Side-chain replacements in a minibinder against a PemK-like protein

The target is a PemK-like protein from Oxalobacteraceae, and the sequence used here may be one domain of it.

Target sequence: MKMTNPALAMGDILRAWTPFDGHPNVAGPKFRPVIFLGETVINGVTHWVVAYGTTRMQAGKESKSGTDFIIRCTNDSSMVMNSDTRFDFSKLFAIPATTEFFSANKRSTLARIAKIPQQDLPQAAACMAAAKVGQALGRLGVRL

The starting design, a 72-residue minibinder: MVRAVAEHDGEAYTLEVPRAKDRPRAVIRGVERFLREMRRRRVSPDATRMLALVATAKALTVFEDDDERRAR

Modelled complex:
Amino acid sequence: MKMTNPALAMGDILRAWTPFDGHPNVAGPKFRPVIFLGETVINGVTHWVVAYGTTRMQAGKESKSGTDFIIRCTNDSSMVMNSDTRFDFSKLFAIPATTEFFSANKRSTLARIAKIPQQDLPQAAACMAAAKVGQALGRLGVRL
Amino acid sequence: MVRAVAEHDGEAYTLEVPRAKDRPRAVIRGVERFLREMRRRRVSPDATRMLALVATAKALTVFEDDDERRAR
């Protein structure tokens, strides 16, 4: 069933059953935070382009590329993130905008939406620059 | 420096960021300046977030064009 949310904005944070590598059309077993970066249509199906979140902090590795964007959970009043979360902007995924991937309760509207905190915007932009997010979105057909 | 323009409610807003991923502190400073300008103009926090991120994405698309690197 299609998600029926009003237009999302770049930097909205939601949750998704993120697919495993190599299985892009199969919802994964973990409902993880994701940052919404844009929308595209693939084979007539609306997809939301996102960066996945993880609570695993890979000390040393995330600082070398500058593409890892970290939000401390104390900055999230919406309770979408329960722990400090790392988003790898170098890996973007287009996920079908359906309840199979974006709903925990089969409802077609998102239960909760967080937003990148104002204080984190400069660092998010720096990570986007390092990851060349603009080019990646263009290759995926996202209109800005 | 690259200038990216984003529109919101009929108003145009310009973000200046350095060309290249190797200058993260300069990007941070450019966005911080942009955020101060948005506060001065009383632009809402939601619009400010969208404008900062969208303008950044647009600026990076313009600068990563390899056509300017043709050498002979």

The site centres on a helical stretch of the target that includes Leu121, Pro122, Ala125, Ala126, Met128 and Ala129. Around it lie Ala9, Met10, the strand residues Lys115 and Ile116, and also Gly134, Gln135 and Leu144. The binder faces this surface with two helices. All structures and binding outcomes here are computed estimates, and none has been measured. Each variant is made from the running best, initially the starting design, and compared with it.

Binder Pro45 makes a backbone hydrogen bond to target Gln118, and binder Glu64, further along the second helix, rests against target Gln135. Is the P45I+E64K variant going to bind the target worse?

Prediction: Yes, far worse. The variant cannot be placed reliably on the target, so there are no new contacts to interpret. Losing proline's rigidity or reversing a charge near target Lys132 could be responsible, but the two effects cannot be separated.

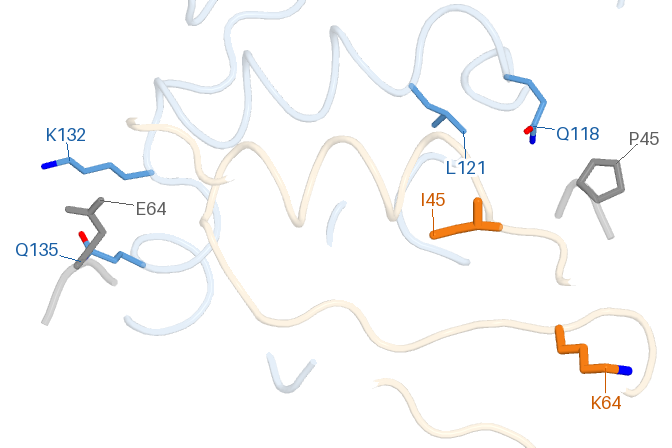
P45I+E64K laid onto the earlier design's pose near target Gln118, Leu121, Lys132 and Gln135, with old side chains gray, new ones orange and target residues blue. Only one of the repeated predictions is pictured each time, with dashes for its possible hydrogen bonds; the text follows the consensus of the predictions, so the two can differ.

Would E64Q, which removes the charge from the binder glutamate beside target Gln135, hurt how this binder sticks?

Prediction: No, likely no real effect, and the running best stays. Gln64 only grazes target Lys132 and Gln135. The negative charge seems dispensable in this design.

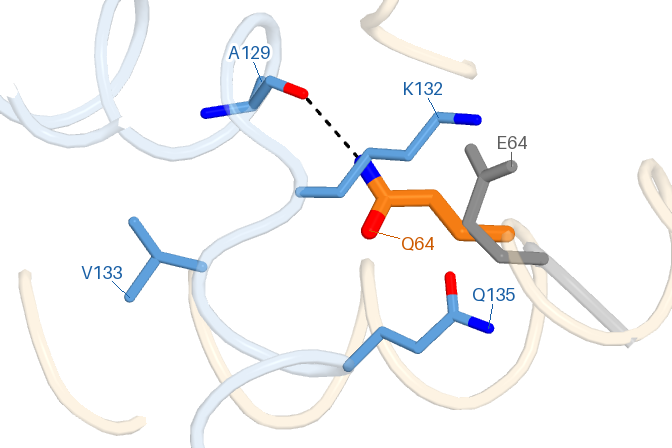
E64Q with target Ala129, Lys132, Val133 and Gln135.

Binder Asp46, early in the second helix, lies against target Lys115. Is D46W affinity-enhancing, affinity-reducing or affinity-neutral?

Prediction: Affinity-reducing. The tryptophan contacts target Ala9 instead of Lys115. An acid probably suits the neighbouring lysine better than a bulky ring does.

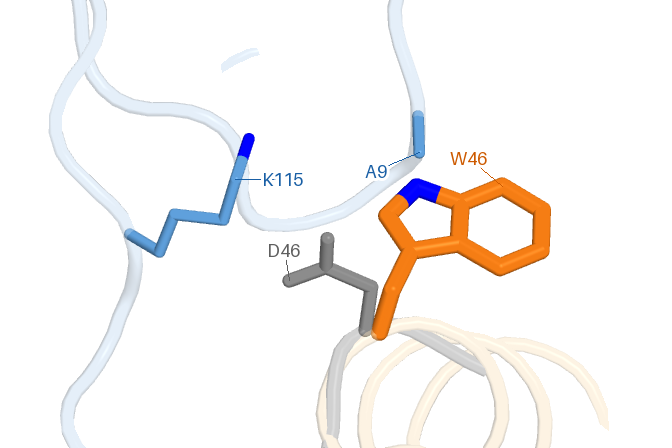
D46W with target Ala9 and Lys115.

Glu32, in the binder's first helix, touches target Pro122, while Thr61, in its second, brushes target Gly134 and Gln135. Is the E32L+T61Q variant going to bind worse?

Prediction: Yes, worse. Leu32 still meets Pro122, and Gln61 settles against Gly134 and hydrogen-bonds to its backbone. These contacts do not explain the decline, but they show that a variant can gain a hydrogen bond and still lose overall.

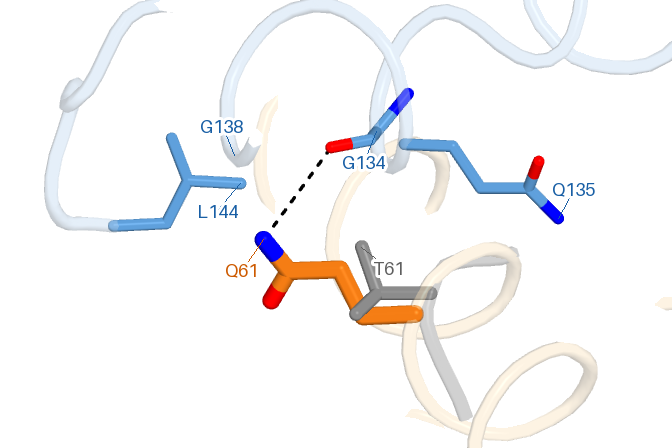
T61Q with target Gly134, Gln135, Gly138 and Leu144.

Binder Leu35, in the first helix, sits on target Leu121 and Pro122. Would L35F hurt binding?

Prediction: Yes, it is expected to hurt badly. Phe35 keeps both contacts and reaches target Gln118, but binder Pro45 loses its backbone hydrogen bond to that residue. The larger ring may crowd this end of the interface.

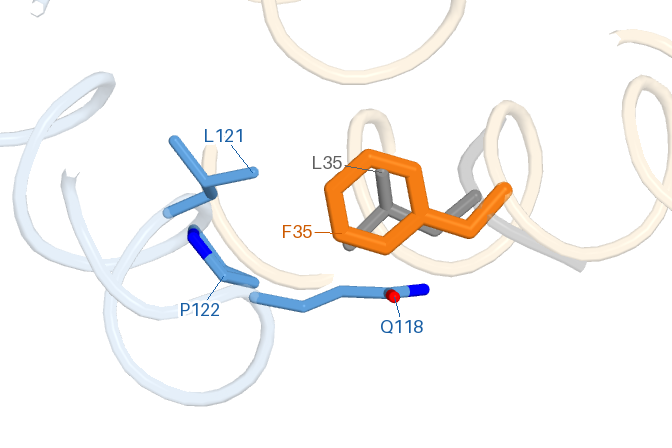
L35F with target Gln118, Leu121 and Pro122.

Val31, in the binder's first helix, contacts target Pro122, and Thr48, in its second, just reaches target Gln118. Is V31L+T48I affinity-enhancing, affinity-reducing or affinity-neutral?

Prediction: Strongly affinity-reducing. Leu31 touches target Ala125 as well as Pro122, while Ile48 only skims Gln118 and Leu121. The extra bulk may disturb how the helices sit, though neither replacement can be blamed alone.

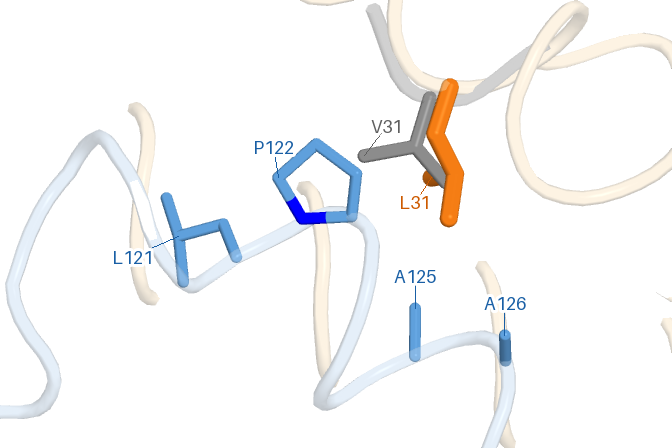
V31L with target Leu121, Pro122, Ala125 and Ala126.

Binder Ala57, in the second helix, makes faint contact with target Met10, Met128, Gly134 and Leu144. Is the A57G variant going to bind worse?

Prediction: Yes, far worse. No dependable bound arrangement emerges. Glycine removes a methyl group facing a largely nonpolar patch and tends to destabilise helices, and either effect could matter.

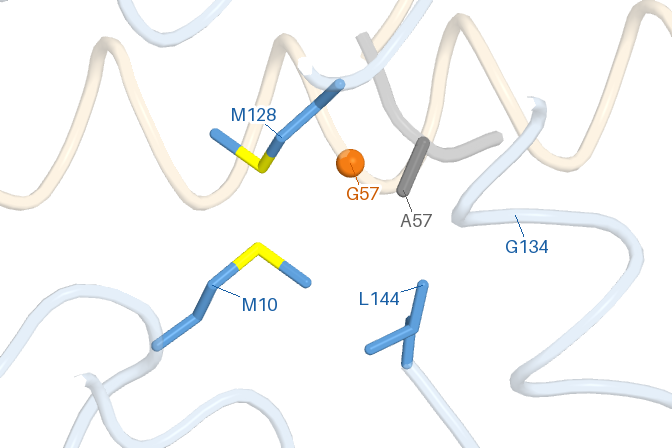
A57G with target Met10, Met128, Gly134 and Leu144.

The next binder residue, Lys58, leans on target Leu144. Would K58L weaken the binder's hold?

Prediction: Yes, it should. Leucine also touches Leu144, so the contacts give no clear cause. Leu144 ends the modelled chain, and one possibility is that lysine's charge suits the terminal carboxylate.

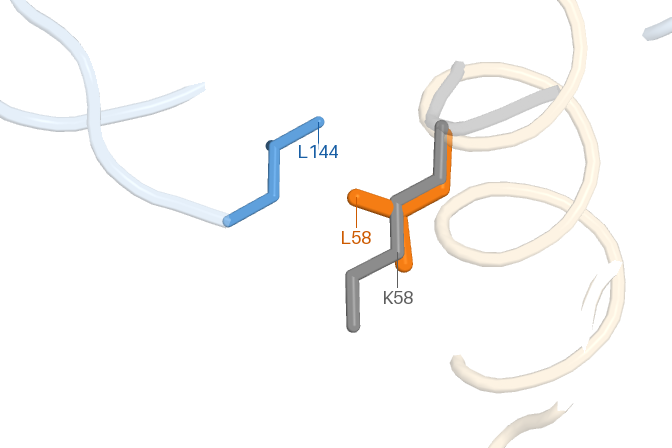
K58L with target Leu144.

Binder Thr56, in the second helix, rests on target Ala125. Would you categorise T56Y as affinity-enhancing, affinity-reducing or affinity-neutral?

Prediction: Affinity-reducing, by a wide margin. Tyr56 hydrogen-bonds to the Ala125 backbone and spreads over target Ala125, Met128 and Ala129. Binder Ala57 and Leu60 also gain contacts, with target Met10 and Val133 respectively. These apparent gains do not account for the result, although so large a ring might strain the fit between helices.

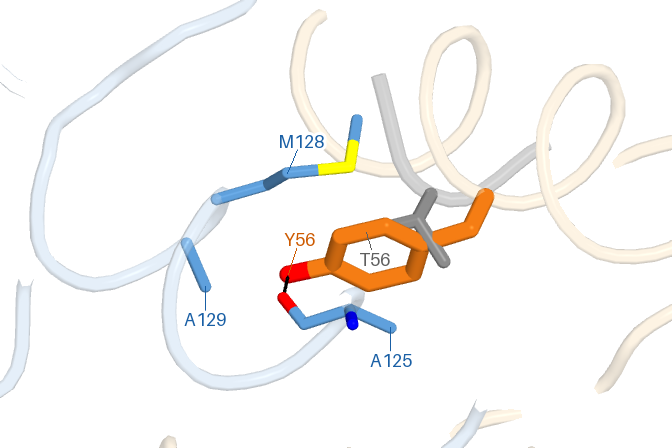
T56Y with target Ala125, Met128 and Ala129.

Binder Val54, in the same helix, touches target Met10. Is the V54I variant going to bind worse?

Prediction: No, about equally. Ile54 keeps the Met10 contact, and its extra carbon appears to be tolerated without adding anything. The starting design remains the running best.

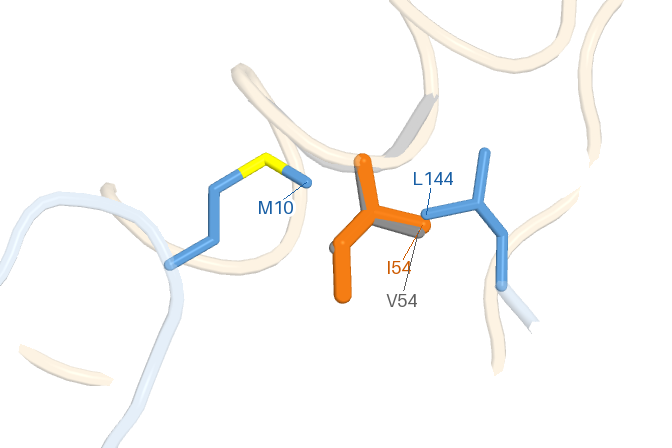
V54I with target Met10 and Leu144.

In the binder's second helix, Leu53 sits among target Met10, Leu121 and Met128, and Leu60 lies on target Ala129. Would L53M+L60R hurt how the binder sticks?

Prediction: No, it should actually help, and this variant becomes the running best. Met53 keeps leucine's partners and adds target Gly11 and Ile116, plausibly because its longer, flexible chain reaches further into the nonpolar pocket. Arg60 turns to target Gly134 and Gln135 and hydrogen-bonds to the Gly134 backbone, while binder Glu64 loses its contact with Gln135. This comparison alone cannot assign the gain to either replacement.

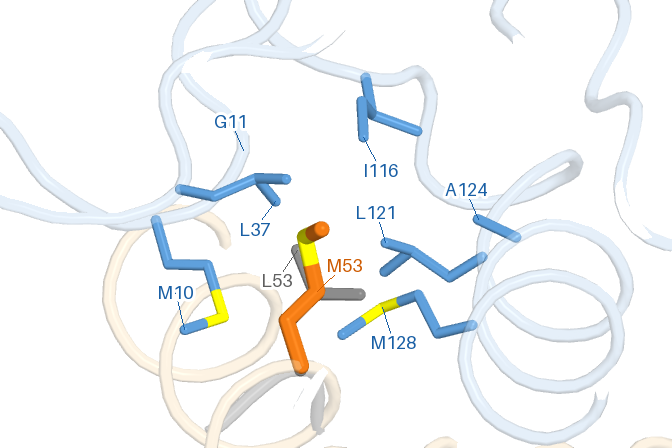
L53M with target Met10, Gly11, Leu37, Ile116, Leu121, Ala124 and Met128.

Binder Met50, a helical turn before Met53, contacts target Ala9. Is M50R affinity-enhancing, affinity-reducing or affinity-neutral?

Prediction: Sharply affinity-reducing. Arg50 still touches Ala9, but binder Val31 loses a contact it makes with target Ala125 in the running best. A charged group probably fits poorly at this nonpolar spot and may shift the binder.

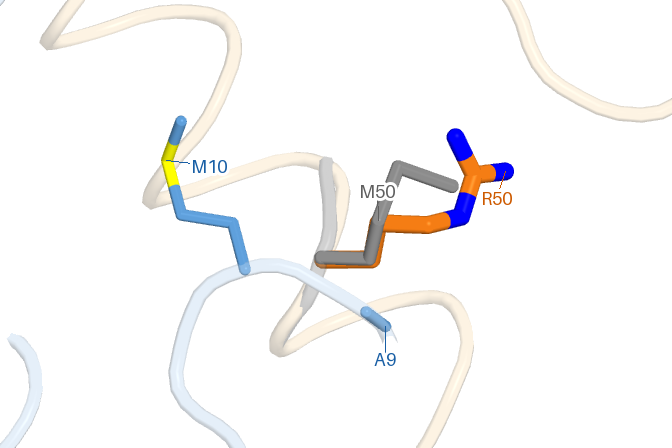
M50R with target Ala9 and Met10.

Binder Arg60 lies against target Gly134 and Gln135, with a hydrogen bond to the Gly134 backbone. Is the R60K variant going to bind worse?

Prediction: Yes, far worse. Lys60 finds no lasting partner on the target, and binder Val31 again leaves target Ala125. Positive charge seems insufficient here, perhaps because lysine lacks arginine's reach and broad hydrogen-bonding head.

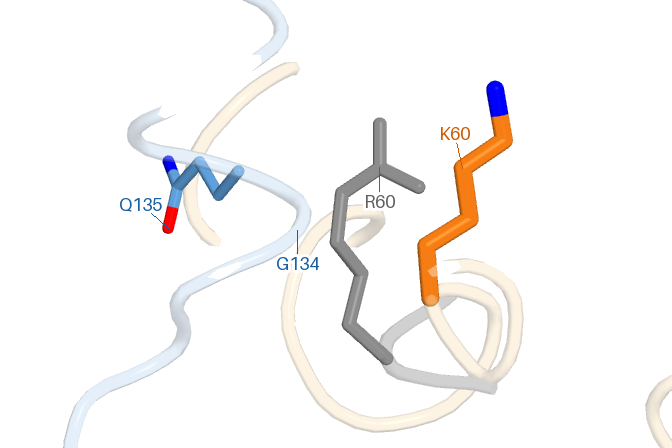
R60K with target Gly134 and Gln135.

Binder Lys58 still rests on target Leu144. Would K58Q hurt binding?

Prediction: Yes, it is expected to hurt a great deal. Gln58 keeps the Leu144 contact, while the one between binder Val31 and target Ala125 disappears. Leucine and glutamine both touch Leu144 yet fall short of lysine, which suggests that the charge matters, whether to the target or within the binder.

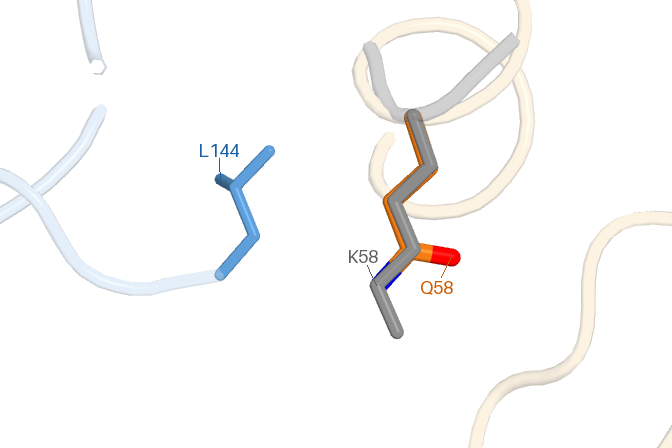
K58Q with target Leu144.

R60L swaps the binder arginine at target Gly134 and Gln135 for the original leucine. Is it affinity-enhancing, affinity-reducing or affinity-neutral?

Prediction: Affinity-enhancing, and the replacement is carried forward. Leu60 covers target Met128 and Ala129. Binder Glu64 gains a hydrogen bond to the target's Gly134 backbone, and binder Pro24 meets target Ala126 and Ala130, although binder Val27 and Val31 lose contact with Ala126 and Ala125 respectively. Leucine likely suits this nonpolar surface better than either charged residue, with arginine's hydrogen bond offering partial compensation that lysine lacks. The running best now differs from the start only by L53M, which isolates that replacement as the source of the net gain.

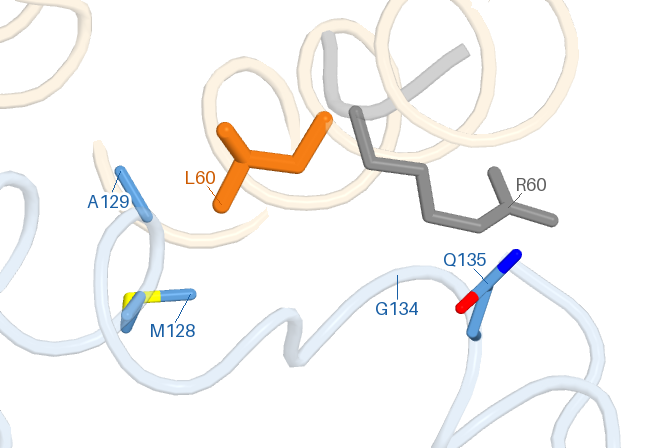
R60L with target Met128, Ala129, Gly134 and Gln135.

In the binder's first helix, Pro24 touches target Ala126 and Ala130, and Ile28 touches target Pro122 and Ala126. Is the P24F+I28M variant going to bind worse?

Prediction: No, about equally, so neither replacement is kept. Phe24 contacts target Gly66, Ala126 and Cys127, and Met28 retains isoleucine's partners. Binder Val27 and Val31 gain contacts on the target helix, while binder Val54 loses target Met10. The gains and losses may cancel.

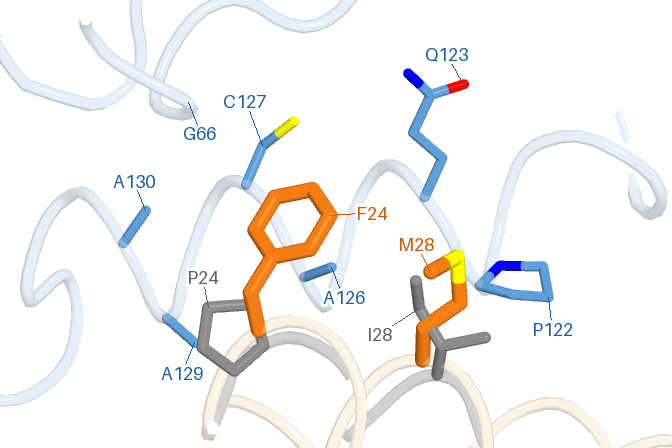
P24F+I28M with target Gly66, Pro122, Ala126, Cys127 and Ala130 among the residues drawn.

Binder Glu64 now lies against target Lys132, Gly134 and Gln135 and hydrogen-bonds to the backbone of the latter two. Would E64P hurt how the binder sticks?

Prediction: Yes, it should hurt severely. Pro64 makes no consistent contact with the target, and binder Pro24 leaves target Ala126 and Ala130, although binder Val27 and Thr61 pick up contacts. Proline cannot make glutamate's hydrogen bonds and probably distorts the helix. Glutamine, tolerated in the starting design, can both hydrogen-bond and sit comfortably in a helix.

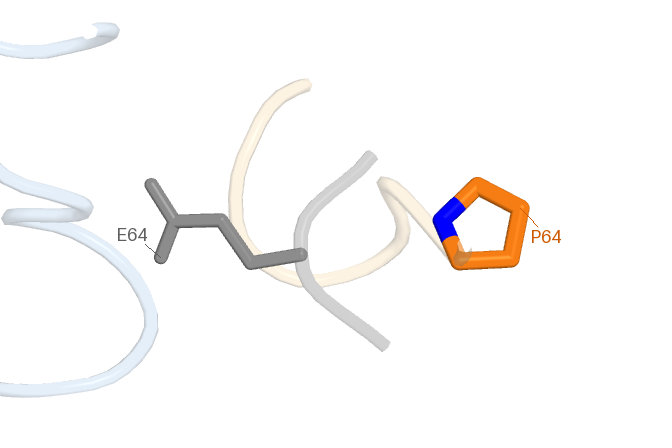
E64P, with the earlier binder laid onto the new pose and no target residue drawn.

Binder Pro24 rests on target Ala126 and Ala130. Binder Arg49, in the second helix, lies along target Lys115, Ile116 and Leu121 and hydrogen-bonds to the Ile116 backbone. Is P24F+R49Y affinity-enhancing, affinity-reducing or affinity-neutral?

Prediction: Affinity-reducing. Phe24 again meets target Gly66, Ala126 and Cys127, and Tyr49 keeps arginine's contacts while adding a hydrogen bond to the target's Gly11 backbone. However, binder Met53 loses target Gly11 and Ile116, and binder Met50 loses target Ala9. Tyrosine may compete for the space that Met53 fills. The earlier neutral variant containing P24F also points towards R49Y, though neither replacement is tested alone.

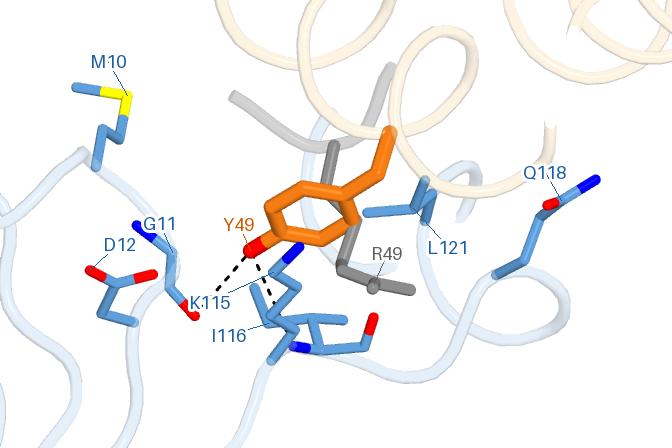
R49Y with target Met10, Gly11, Asp12, Lys115, Ile116, Gln118 and Leu121.

The best design overall is the starting sequence with the single replacement L53M. It is predicted to bind far better than the start, and its interface is modelled with confidence.

Final sequence: MVRAVAEHDGEAYTLEVPRAKDRPRAVIRGVERFLREMRRRRVSPDATRMLAMVATAKALTVFEDDDERRAR

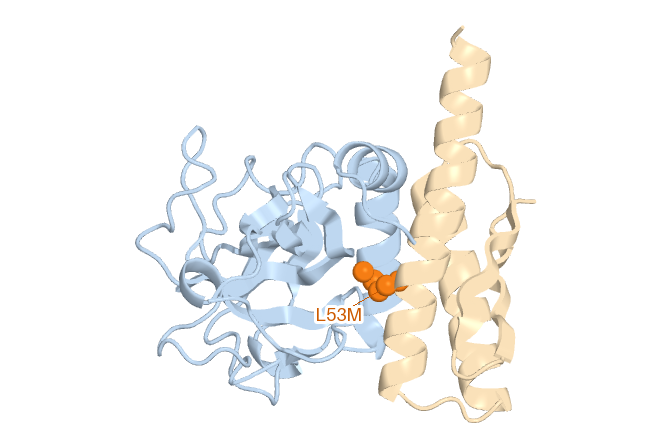
The whole final complex, with the target pale blue, the binder pale orange and the L53M side chain as orange spheres.

The predictions favor a binder that covers this target's nonpolar surface with side chains of moderate size. At the centre they favor methionine at binder position 53, reaching among target Met10, Gly11, Ile116, Leu121 and Met128. Around it on the second helix they favor Met50, valine or isoleucine at 54, the small Thr56 and Ala57, and Leu60 over target Met128 and Ala129. On the first helix, Pro24, Val27, Ile28, Val31 and Leu35 cover the target from Leu121 to Ala130, and no variant that enlarges residues there brings a predicted gain.

At the edges, the predictions favor keeping hydrogen bonds from binder Pro45 to target Gln118, from binder Arg49 to target Ile116, and from binder Glu64 to target Gly134 and Gln135. They also favor retaining the binder's Asp46 and Lys58. They argue against aromatic rings at binder positions 35, 46 and 56, and probably 49, and against arginine at 50, lysine at 60, glycine at 57 and proline at 64. Extra contacts alone are a poor guide, since several variants add them and are still predicted to bind worse.